Target, the tRNA threonylcarbamoyladenosine biosynthesis protein TsaE from a Dehalococcoidia bacterium: MTHTRVEFISRSPEDTQTFGKRMGQMAKANDIFLLTGPLGAGKTCLTQGIVWGLGCHEYARSPTFIIATIYQGRLPIYHLDLFRIESSLELLDIGVEEYLEGEGVCIIEWADRTNDLFPLDSIKINLEHTRNRTHRKITIIAPDTSSGNLLRDLVSGF

Starting design, an 80-residue minibinder: LPPGVEARAFETEEEAEAYFERYVEERPDAYPVHGIWPAPGTDDFDSVILPFDEWAGPDALSIAELARAYREAVDAYLAQ

The predicted pose of the binder on its target:
Amino acid sequence: MTHTRVEFISRSPEDTQTFGKRMGQMAKANDIFLLTGPLGAGKTCLTQGIVWGLGCHEYARSPTFIIATIYQGRLPIYHLDLFRIESSLELLDIGVEEYLEGEGVCIIEWADRTNDLFPLDSIKINLEHTRNRTHRKITIIAPDTSSGNLLRDLVSGF
Amino acid sequence: LPPGVEARAFETEEEAEAYFERYVEERPDAYPVHGIWPAPGTDDFDSVILPFDEWAGPDALSIAELARAYREAVDAYLAQ
């Protein structure tokens, strides 16, 4: 399976939320967004954008302590934070498969904790700090088959 | 290629990423977009940088459409 990789710079939290909003506007049932990056890189900021783009006006907060929060936009939104998860067995215990196989959109922060459980057609988004402390490098990695639709839509307005 | 667009090949994704980081560092007011793809028939990677002067809301969609179109055109030309 081939992958397309796109990277760009967000220069503010507003840029990150605007990008997230576009992702949410284009998101489809069963889309899985795997968010990675260090603490403070903007994963929850991006999540807020996606939630708003899906038409849910709630304020997103990291569900670190409760692991999962559900919002309702034009699709169900399953917001997971795996920061406290250390093994694949812990993911199975919380029933992660039901979220991944559901009809909604999954937004998974700290997804690099147990990458092996996620579908290969998941859309990976990494946020990194740059030398400028207000900027972030955002990298999207998606396989050409399923994420080609979303990445293509983000890239070309398909 | 349109004015300001850079197309390059790299032996690894890491080299393409490092190039983009330097590109951004040298252009603190720009909002470039970098697409990186496996090059057909090789172990190399093709890349395109689109040079934009502001963060892209609707303009990102136009930028992204352009990157796809040029990647496809380059791939088609090289496959001849």
């Amino acid at each position: 399976m081939t992958h397309t990789r796109v990277e760009f710079i967000s220069r503010s939290p507003e840029d990150t939320q605007t990008f997230g909003k576009r992702m949410g506007q284009m998101a489809k049932a069963n889309d899985i967004f795997l968010l990675t990056g260090p603490l403070g890189a903007g994963k929850t900021c991006l999540t807020q954008g996606i939630v708003w783009g899906l038409g849910c006006h709630e304020y997103a907060r990291s569900p670190t302590f409760i692991i999962a929060t559900i919002y309702q936009g034009r699709l169900p939104i399953y917001h997971l934070d795996l920061f406290r998860i250390e093994s694949s067995l812990e993911l199975l215990d919380i029933g992660v498969e039901e979220y991944l196989e559901g009809e909604g959109v999954c937004i998974i922060e700290w997804a690099d904790r147990t990458n092996d459980l996620f579908p290969l057609d998941s859309i990976k988004i990494n946020l990194e700090h740059t030398r400028n402390r207000t900027h972030r490098k955002i990298t999207i990695i998606a396989p050409d088959t399923s994420s080609g639709n979303l990445l293509r839509d983000l890239v070309s307005g398909f | 290629l349109p004015p300001g667009v850079e197309a390059r090949a790299f032996e690894t994704e890491e080299e393409a990423e490092a190039y983009f980081e330097r590109y951004v560092e040298e252009r603190p007011d720009a909002y470039p977009v970098h697409g990186i793809w496996p090059a057909p028939g090789t172990d190399d990677f093709d890349s395109v940088i689109l040079p934009f002067d502001e963060w892209a809301g609707p303009d990102a969609l136009s930028i992204a459409e352009l990157a796809r179109a040029y990647r496809e055109a380059v791939d088609a030309y090289l496959a001849q």

The site centres on the target's N-terminal strand, H3 to S10, and the neighbouring helix bearing D15 and R22. The binder's second strand pairs with this strand through backbone hydrogen bonds, while its first helix rests alongside. All structures and outcomes here are computed by a model and remain untested by experiment. Each mutant is made from, and compared with, the best design so far.

## Mutant 1: P32V

Binder P32, in the pairing strand, only grazes target E7, F8 and I9. What does P32V do to target engagement?

Probably stronger engagement, so V32 is kept. Valine merely brushes target F8, but the binder resettles: its Y31 moves from target R11 to F8, and its F52 reaches target F19. Valine suits a strand better than proline, which may allow this seating.

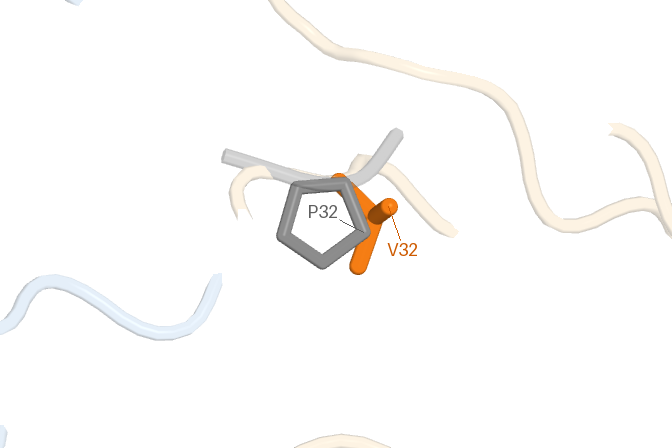
P32V with the old binder laid onto the new pose, old side chain gray and new orange; target residues, blue in these close-ups, are too distant to be drawn here. Throughout, dashed lines are the polar contacts of just the one model drawn; the discussion ignores those that don't recur across predictions.

## Mutant 2: F20V/E21D/G35F

In the binder's first helix, F20 covers target E7, F8 and I9, and E21 forms a salt bridge with target K137. Strand residue G35 skims target R5 and V6. How does F20V/E21D/G35F affect complex formation?

It is predicted to be strongly disfavoured, and the model finds no reliable arrangement. A lost ring, a shortened acid or crowding at the strand could each be responsible.

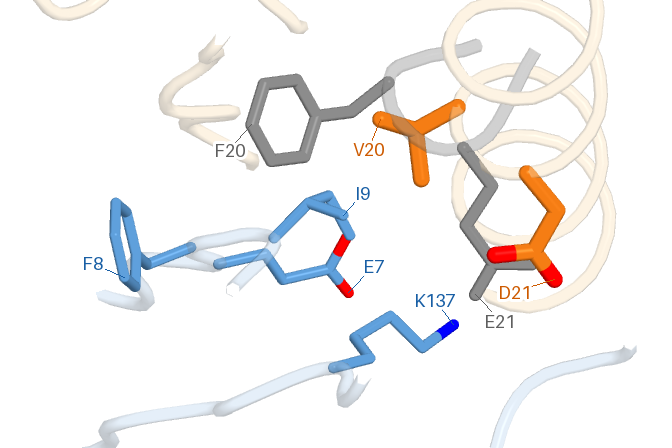
F20V and E21D with target E7, F8, I9 and K137.

## Mutant 3: F20L

Here binder F20, over target E7, F8 and I9, changes alone. Which binds more tightly, F20L or the best design so far?

The existing design, by a wide predicted margin; the mutant cannot be placed with confidence. Leucine is also hydrophobic, so the ring's size and flat shape likely matter.

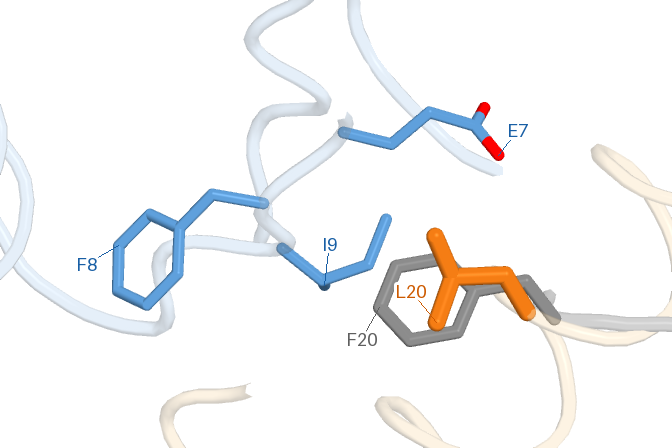
F20L laid onto the earlier pose, with target E7, F8 and I9.

## Mutant 4: P28Y

Binder loop residue P28 hydrogen-bonds through its backbone to target R11. Which way, if any, does P28Y move binding?

Sharply downward in the prediction, with no dependable pose. Tyrosine could offer the same backbone oxygen, so proline's contribution may be to hold the loop in shape.

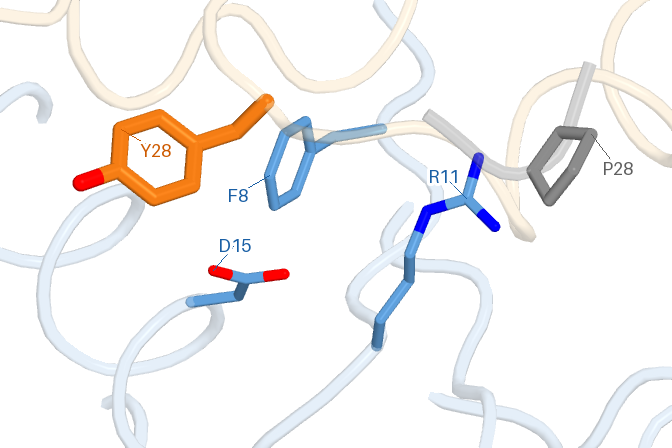
P28Y laid onto the earlier pose, with target F8, R11 and D15.

## Mutant 5: Y31Q

Binder Y31, in the same loop, leans against target F8. What follows for engagement from Y31Q?

Engagement is probably stronger, and Q31 is carried forward. Glutamine still meets target F8 as the binder shifts, and binder W55 trades side-chain contact with target R22 for V6. A slimmer polar residue may fit better near target R11 and D15, though the contacts do not settle this.

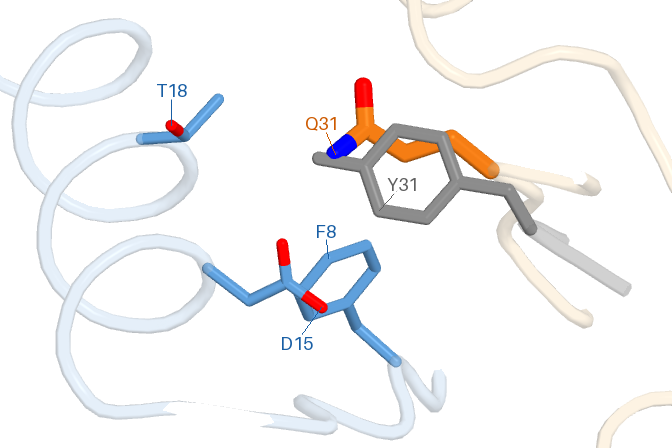
Y31Q with target F8, D15 and T18.

## Mutant 6: W55F

Binder loop residue W55 lies against target V6, F19 and I140, with a backbone hydrogen bond to target R22. Does W55F favour complex formation?

The complex is predicted to be disfavoured, so tryptophan stays. The binder moves, the hydrogen bond goes, and F55 only skims target V6, F19 and R22. In this setting the smaller ring seems to underfill the hydrophobic patch.

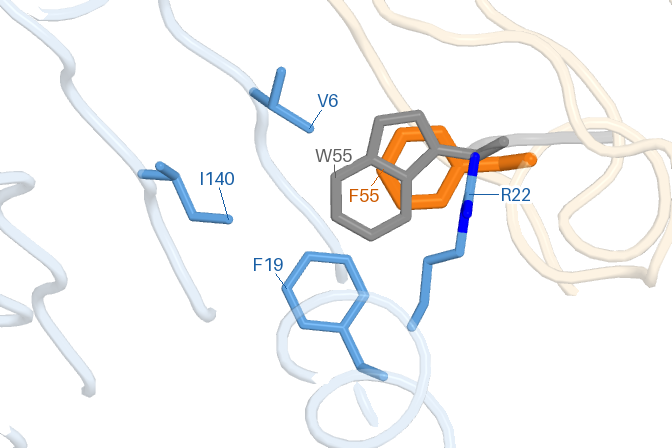
W55F with target V6, F19, R22 and I140.

## Mutant 7: E13L/H34F/G35I/R71L

Binder E13 touches target M1 and forms a salt bridge with R5. Binder H34 hydrogen-bonds to target E7, both backbone to backbone and through a side chain. Binder G35 grazes target R5 and V6, and binder R71 grazes target F158. Does E13L/H34F/G35I/R71L or its parent bind more tightly?

The parent is predicted to be far tighter, and the mutant's placement is uncertain. Losing polar partners for target R5 and E7 is a plausible cause, but no substitution is isolated.

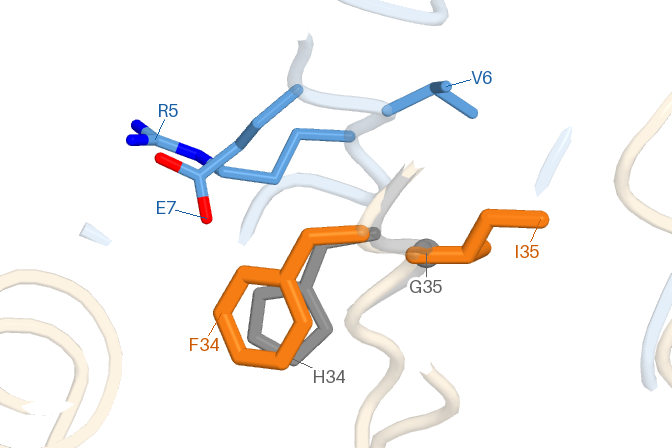
H34F and G35I laid onto the earlier pose, with target R5, V6 and E7.

## Mutant 8: I63T

I63, in the binder's second helix, lightly contacts target T4, V6 and A142. In what direction does I63T take binding?

Steeply downward, the model predicts, without settling on a complex. Such faint contacts explain little; in this background isoleucine may support the binder's own packing.

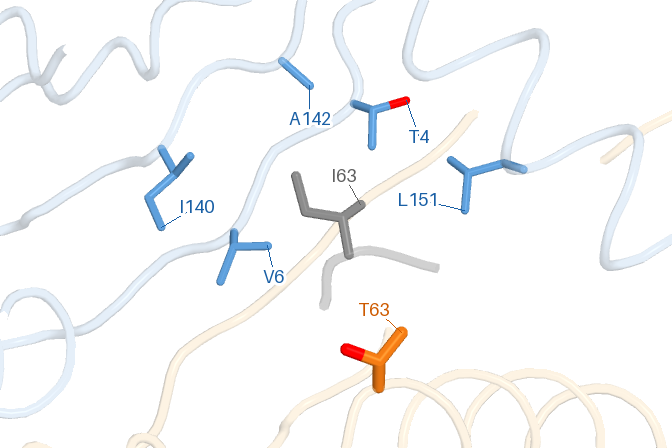
I63T laid onto the earlier pose, with target T4, V6, I140, A142 and L151.

## Mutant 9: F52Q

Binder loop residue F52 nestles against target F8, F19 and R22, and its backbone hydrogen-bonds to R22. What is the consequence of F52Q for engagement?

Probably much weaker engagement, with no trustworthy pose. A polar amide is likely a poor replacement for a ring lying against the target's phenylalanines.

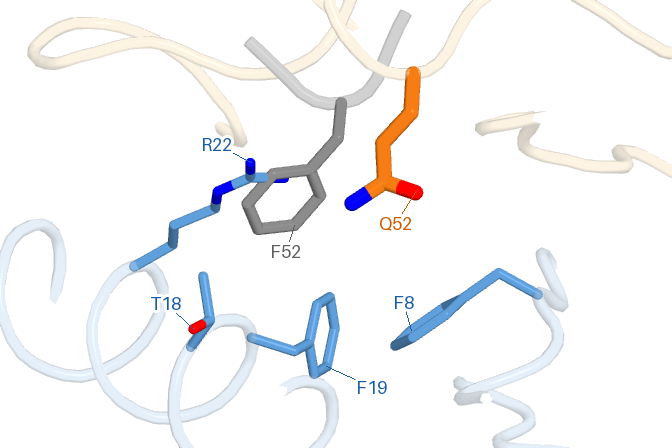
F52Q with target F8, T18, F19 and R22.

## Mutant 10: V24L

V24, in the binder's first helix, rests on target I9 and makes a backbone hydrogen bond to target R11. How does the complex fare with V24L?

Its formation is predicted to be heavily disfavoured, and the docking becomes unreliable. Leucine's longer reach may hold the helix away from the target strand.

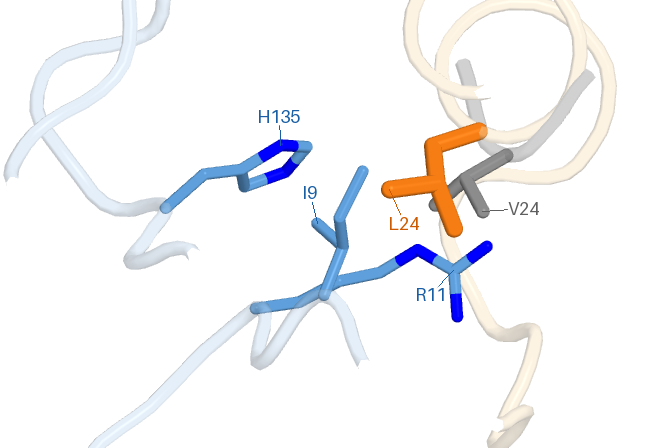
V24L laid onto the earlier pose, with target I9, R11 and H135.

## Mutant 11: D53Y

Binder loop residue D53 just reaches target R22. Which is the tighter binder, D53Y or the best design so far?

The existing design, by far, in the prediction; no convincing complex emerges for the mutant. The slight contact does not account for this, although aspartate may shape the loop or complement the arginine's charge.

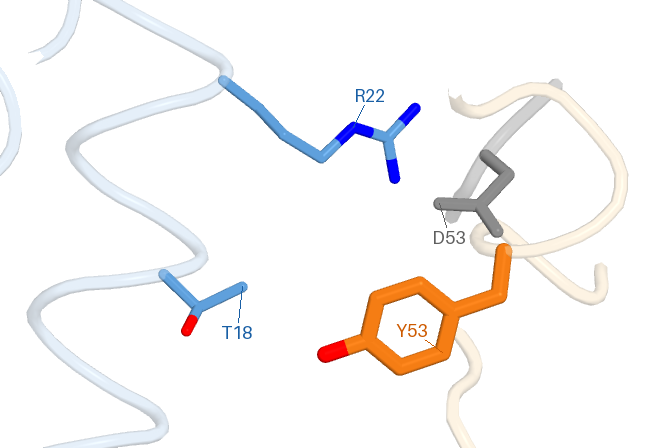
D53Y with target T18 and R22.

## Mutant 12: V33R/H34Y/P58W

Binder V33 sits against target F8, binder H34 hydrogen-bonds to target E7, and binder P58 contacts target M23 and I140. Where does V33R/H34Y/P58W send binding?

Far downward, as modelled, with no assured placement. All three side chains grow, and one gains a charge beside an aromatic ring, so crowding or buried charge could be the cause.

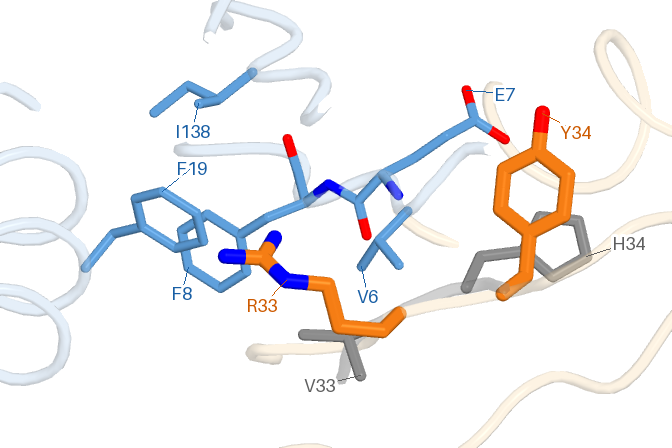
V33R and H34Y laid onto the earlier pose, with target V6, E7, F8, F19 and I138.

## Mutant 13: R27H/G35I/W55F/I63T

Binder R27 makes a backbone hydrogen bond to target R11, and binder G35 grazes target R5 and V6. Binder W55 covers target V6, F19 and I140 and bonds to R22, while binder I63 brushes target T4, V6 and A142. What does R27H/G35I/W55F/I63T mean for engagement?

Probably much stronger engagement, and all four are kept. The binder repositions. Its I35 presses against target V6, its F55 lies on target F19 and R22 with the hydrogen bond intact, and its T63 meets target D153 and L154. Binder H27 has no lasting contact, but binder E13 and Q31 gain hydrogen bonds to target H3 and the I9 backbone, respectively.

W55F and I63T each lose alone, and G35I appears in a losing combination, so context matters. Perhaps I35 takes over target V6 as the smaller residues make room, but none can be credited separately.

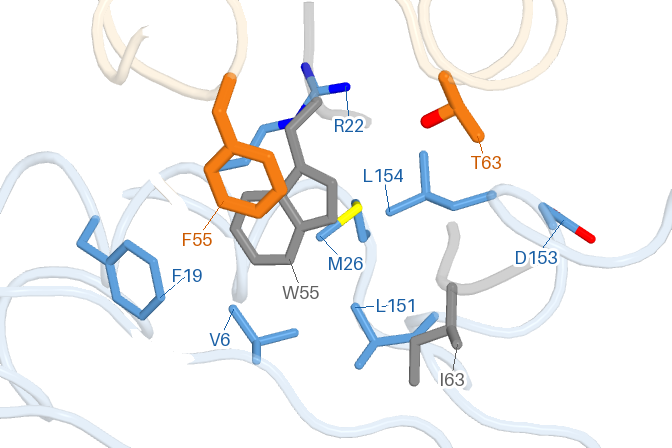
W55F and I63T with target V6, F19, R22, M26, L151, D153 and L154.

## Mutant 14: H34N/D44R/Y70L

Binder H34 hydrogen-bonds to target E7, binder D44 has no stable target contact, and Y70 in the binder's second helix lies against target L154 and F158. Is complex formation helped or hindered by H34N/D44R/Y70L?

It is predicted to be favoured, and the set is adopted. The changed positions keep the same partners, with R44 still making no steady contact. Binder W37 gains target T4, while binder F20 loses target I9. The source of the benefit is unclear, but compact, polar asparagine evidently can serve target E7.

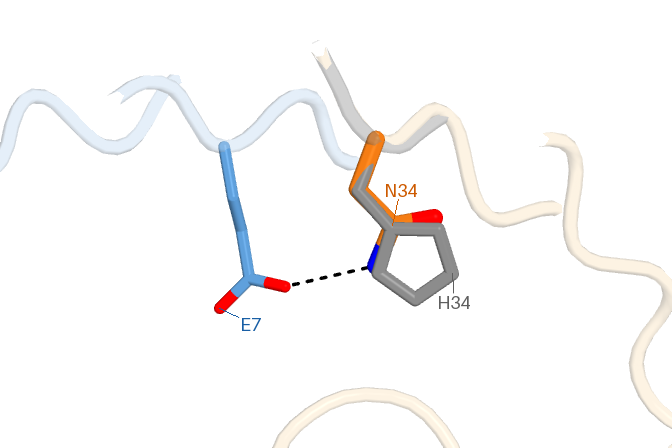
H34N with target E7.

## Mutant 15: E13K/F52A/F55V

Binder E13 hydrogen-bonds to target H3 and forms a salt bridge with R5. Binder F52 spans target F8, D15, T18 and F19, and binder F55 contacts target F19 and R22. Does E13K/F52A/F55V bind more tightly than its parent?

The parent is expected to bind far more tightly. In a displaced pose, binder K13 puts positive charge beside target R5, while binder A52 and V55 merely skim target R22 and M26, respectively. Repulsion and lost aromatic packing probably both contribute.

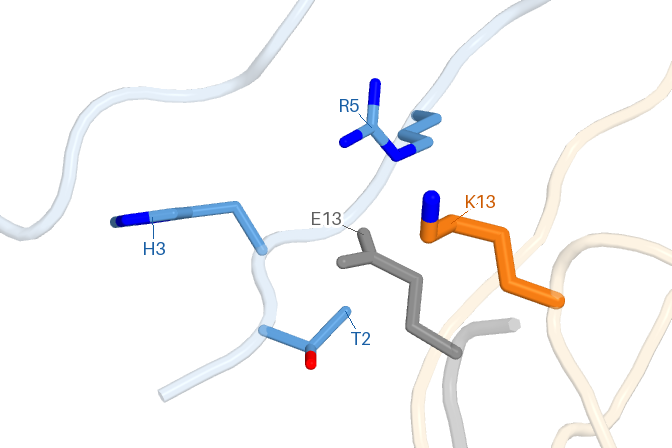
E13K with target T2, H3 and R5.

## Mutant 16: E17Y/F20N/A56I

Binder E17 forms a salt bridge with target R5 but also lies near the like-charged target E7. Binder F20 rests on that E7, and binder A56 touches target T18 and R22. Which way does E17Y/F20N/A56I push binding?

Strongly downward, by prediction. Binder Y17 keeps its neighbours without the salt bridge, N20 loses steady contact, and I56 meets target T18 and F19. Binder V24 also leaves target I9. A loosened first helix would fit the F20L result, though the blame cannot be divided.

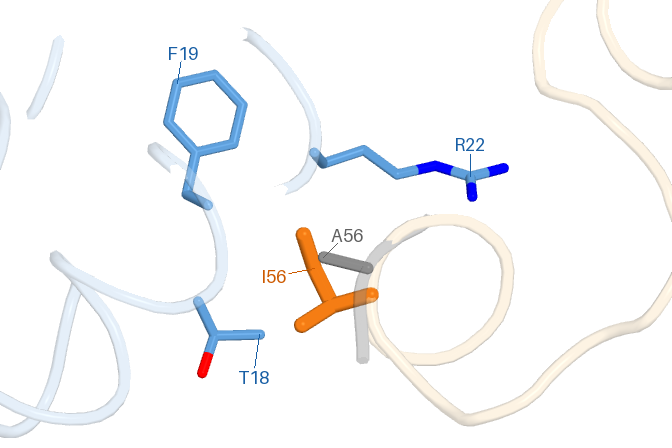
A56I with target T18, F19 and R22.

## Mutant 17: L66A

L66, in the binder's second helix, sits against target L154. How does L66A change engagement?

Engagement is probably much weaker. Alanine no longer holds that contact, and the distant hydrogen bonds from binder E13 to target H3 and binder Q31 to target I9 disappear, despite some gains by binder E17 and F20. Leucine likely helps seat the whole binder.

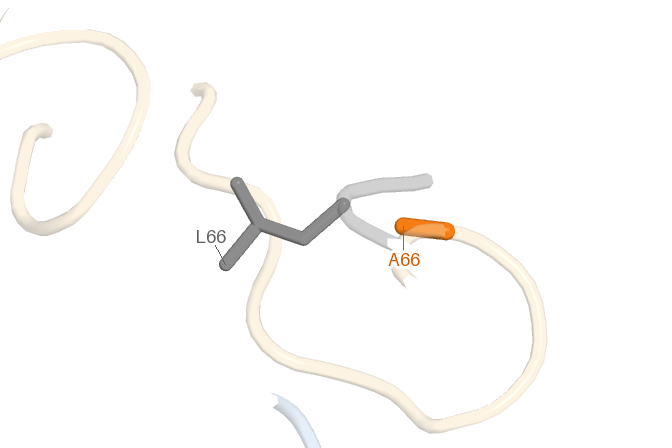
L66A with the old binder laid onto the new pose; no target residue is near enough to be drawn.

## What the target asks of a binder

The best design overall is mutant 14, which carries R27H/Y31Q/P32V/H34N/G35I/D44R/W55F/I63T/Y70L. Its interface is confidently modelled, and it is predicted to bind far better than the start.

Final sequence: LPPGVEARAFETEEEAEAYFERYVEEHPDAQVVNIIWPAPGTDRFDSVILPFDEFAGPDALSTAELARALREAVDAYLAQ

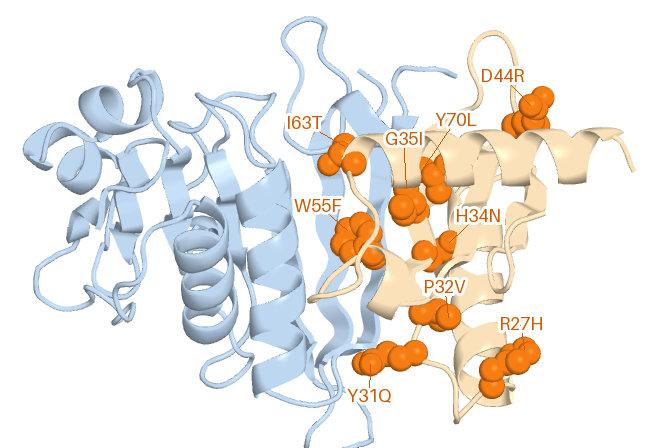
The whole final complex, with the target pale blue, the binder pale orange and side chains that differ from the start as orange spheres.

The predictions favour a binder strand that pairs with the backbone of target R5 and E7. Along it, valine suits position 32, a compact hydrogen-bonding residue at 34 faces target E7, and hydrophobic V33 and I35 cover target F8 and V6. In the binder's first helix, acids at 13, 17 and 21 complement target R5 and K137, with phenylalanine preferred at 20 and valine at 24. The following loop does best with proline at 28, whose backbone meets target R11, and glutamine at 31, which bonds to target I9 and D15.

Aromatic rings at binder 52 and 55 cover the area around target F19, with aspartate retained at 53. The binder's second helix offers T63 to target R22 and D153, and leucines at 66 and 70 to target L154, the latter also reaching F158.

The predictions argue against trimming binder 20, 52 or 66 and against enlarging 24, 28 or 53. Positive charge beside target R5 and aromatic rings at binder 34 are also suspect, though they are tried only in combinations. Positions 35, 55 and 63 are best judged together, since substitutions that lose in one setting can belong to a much better predicted interface in another.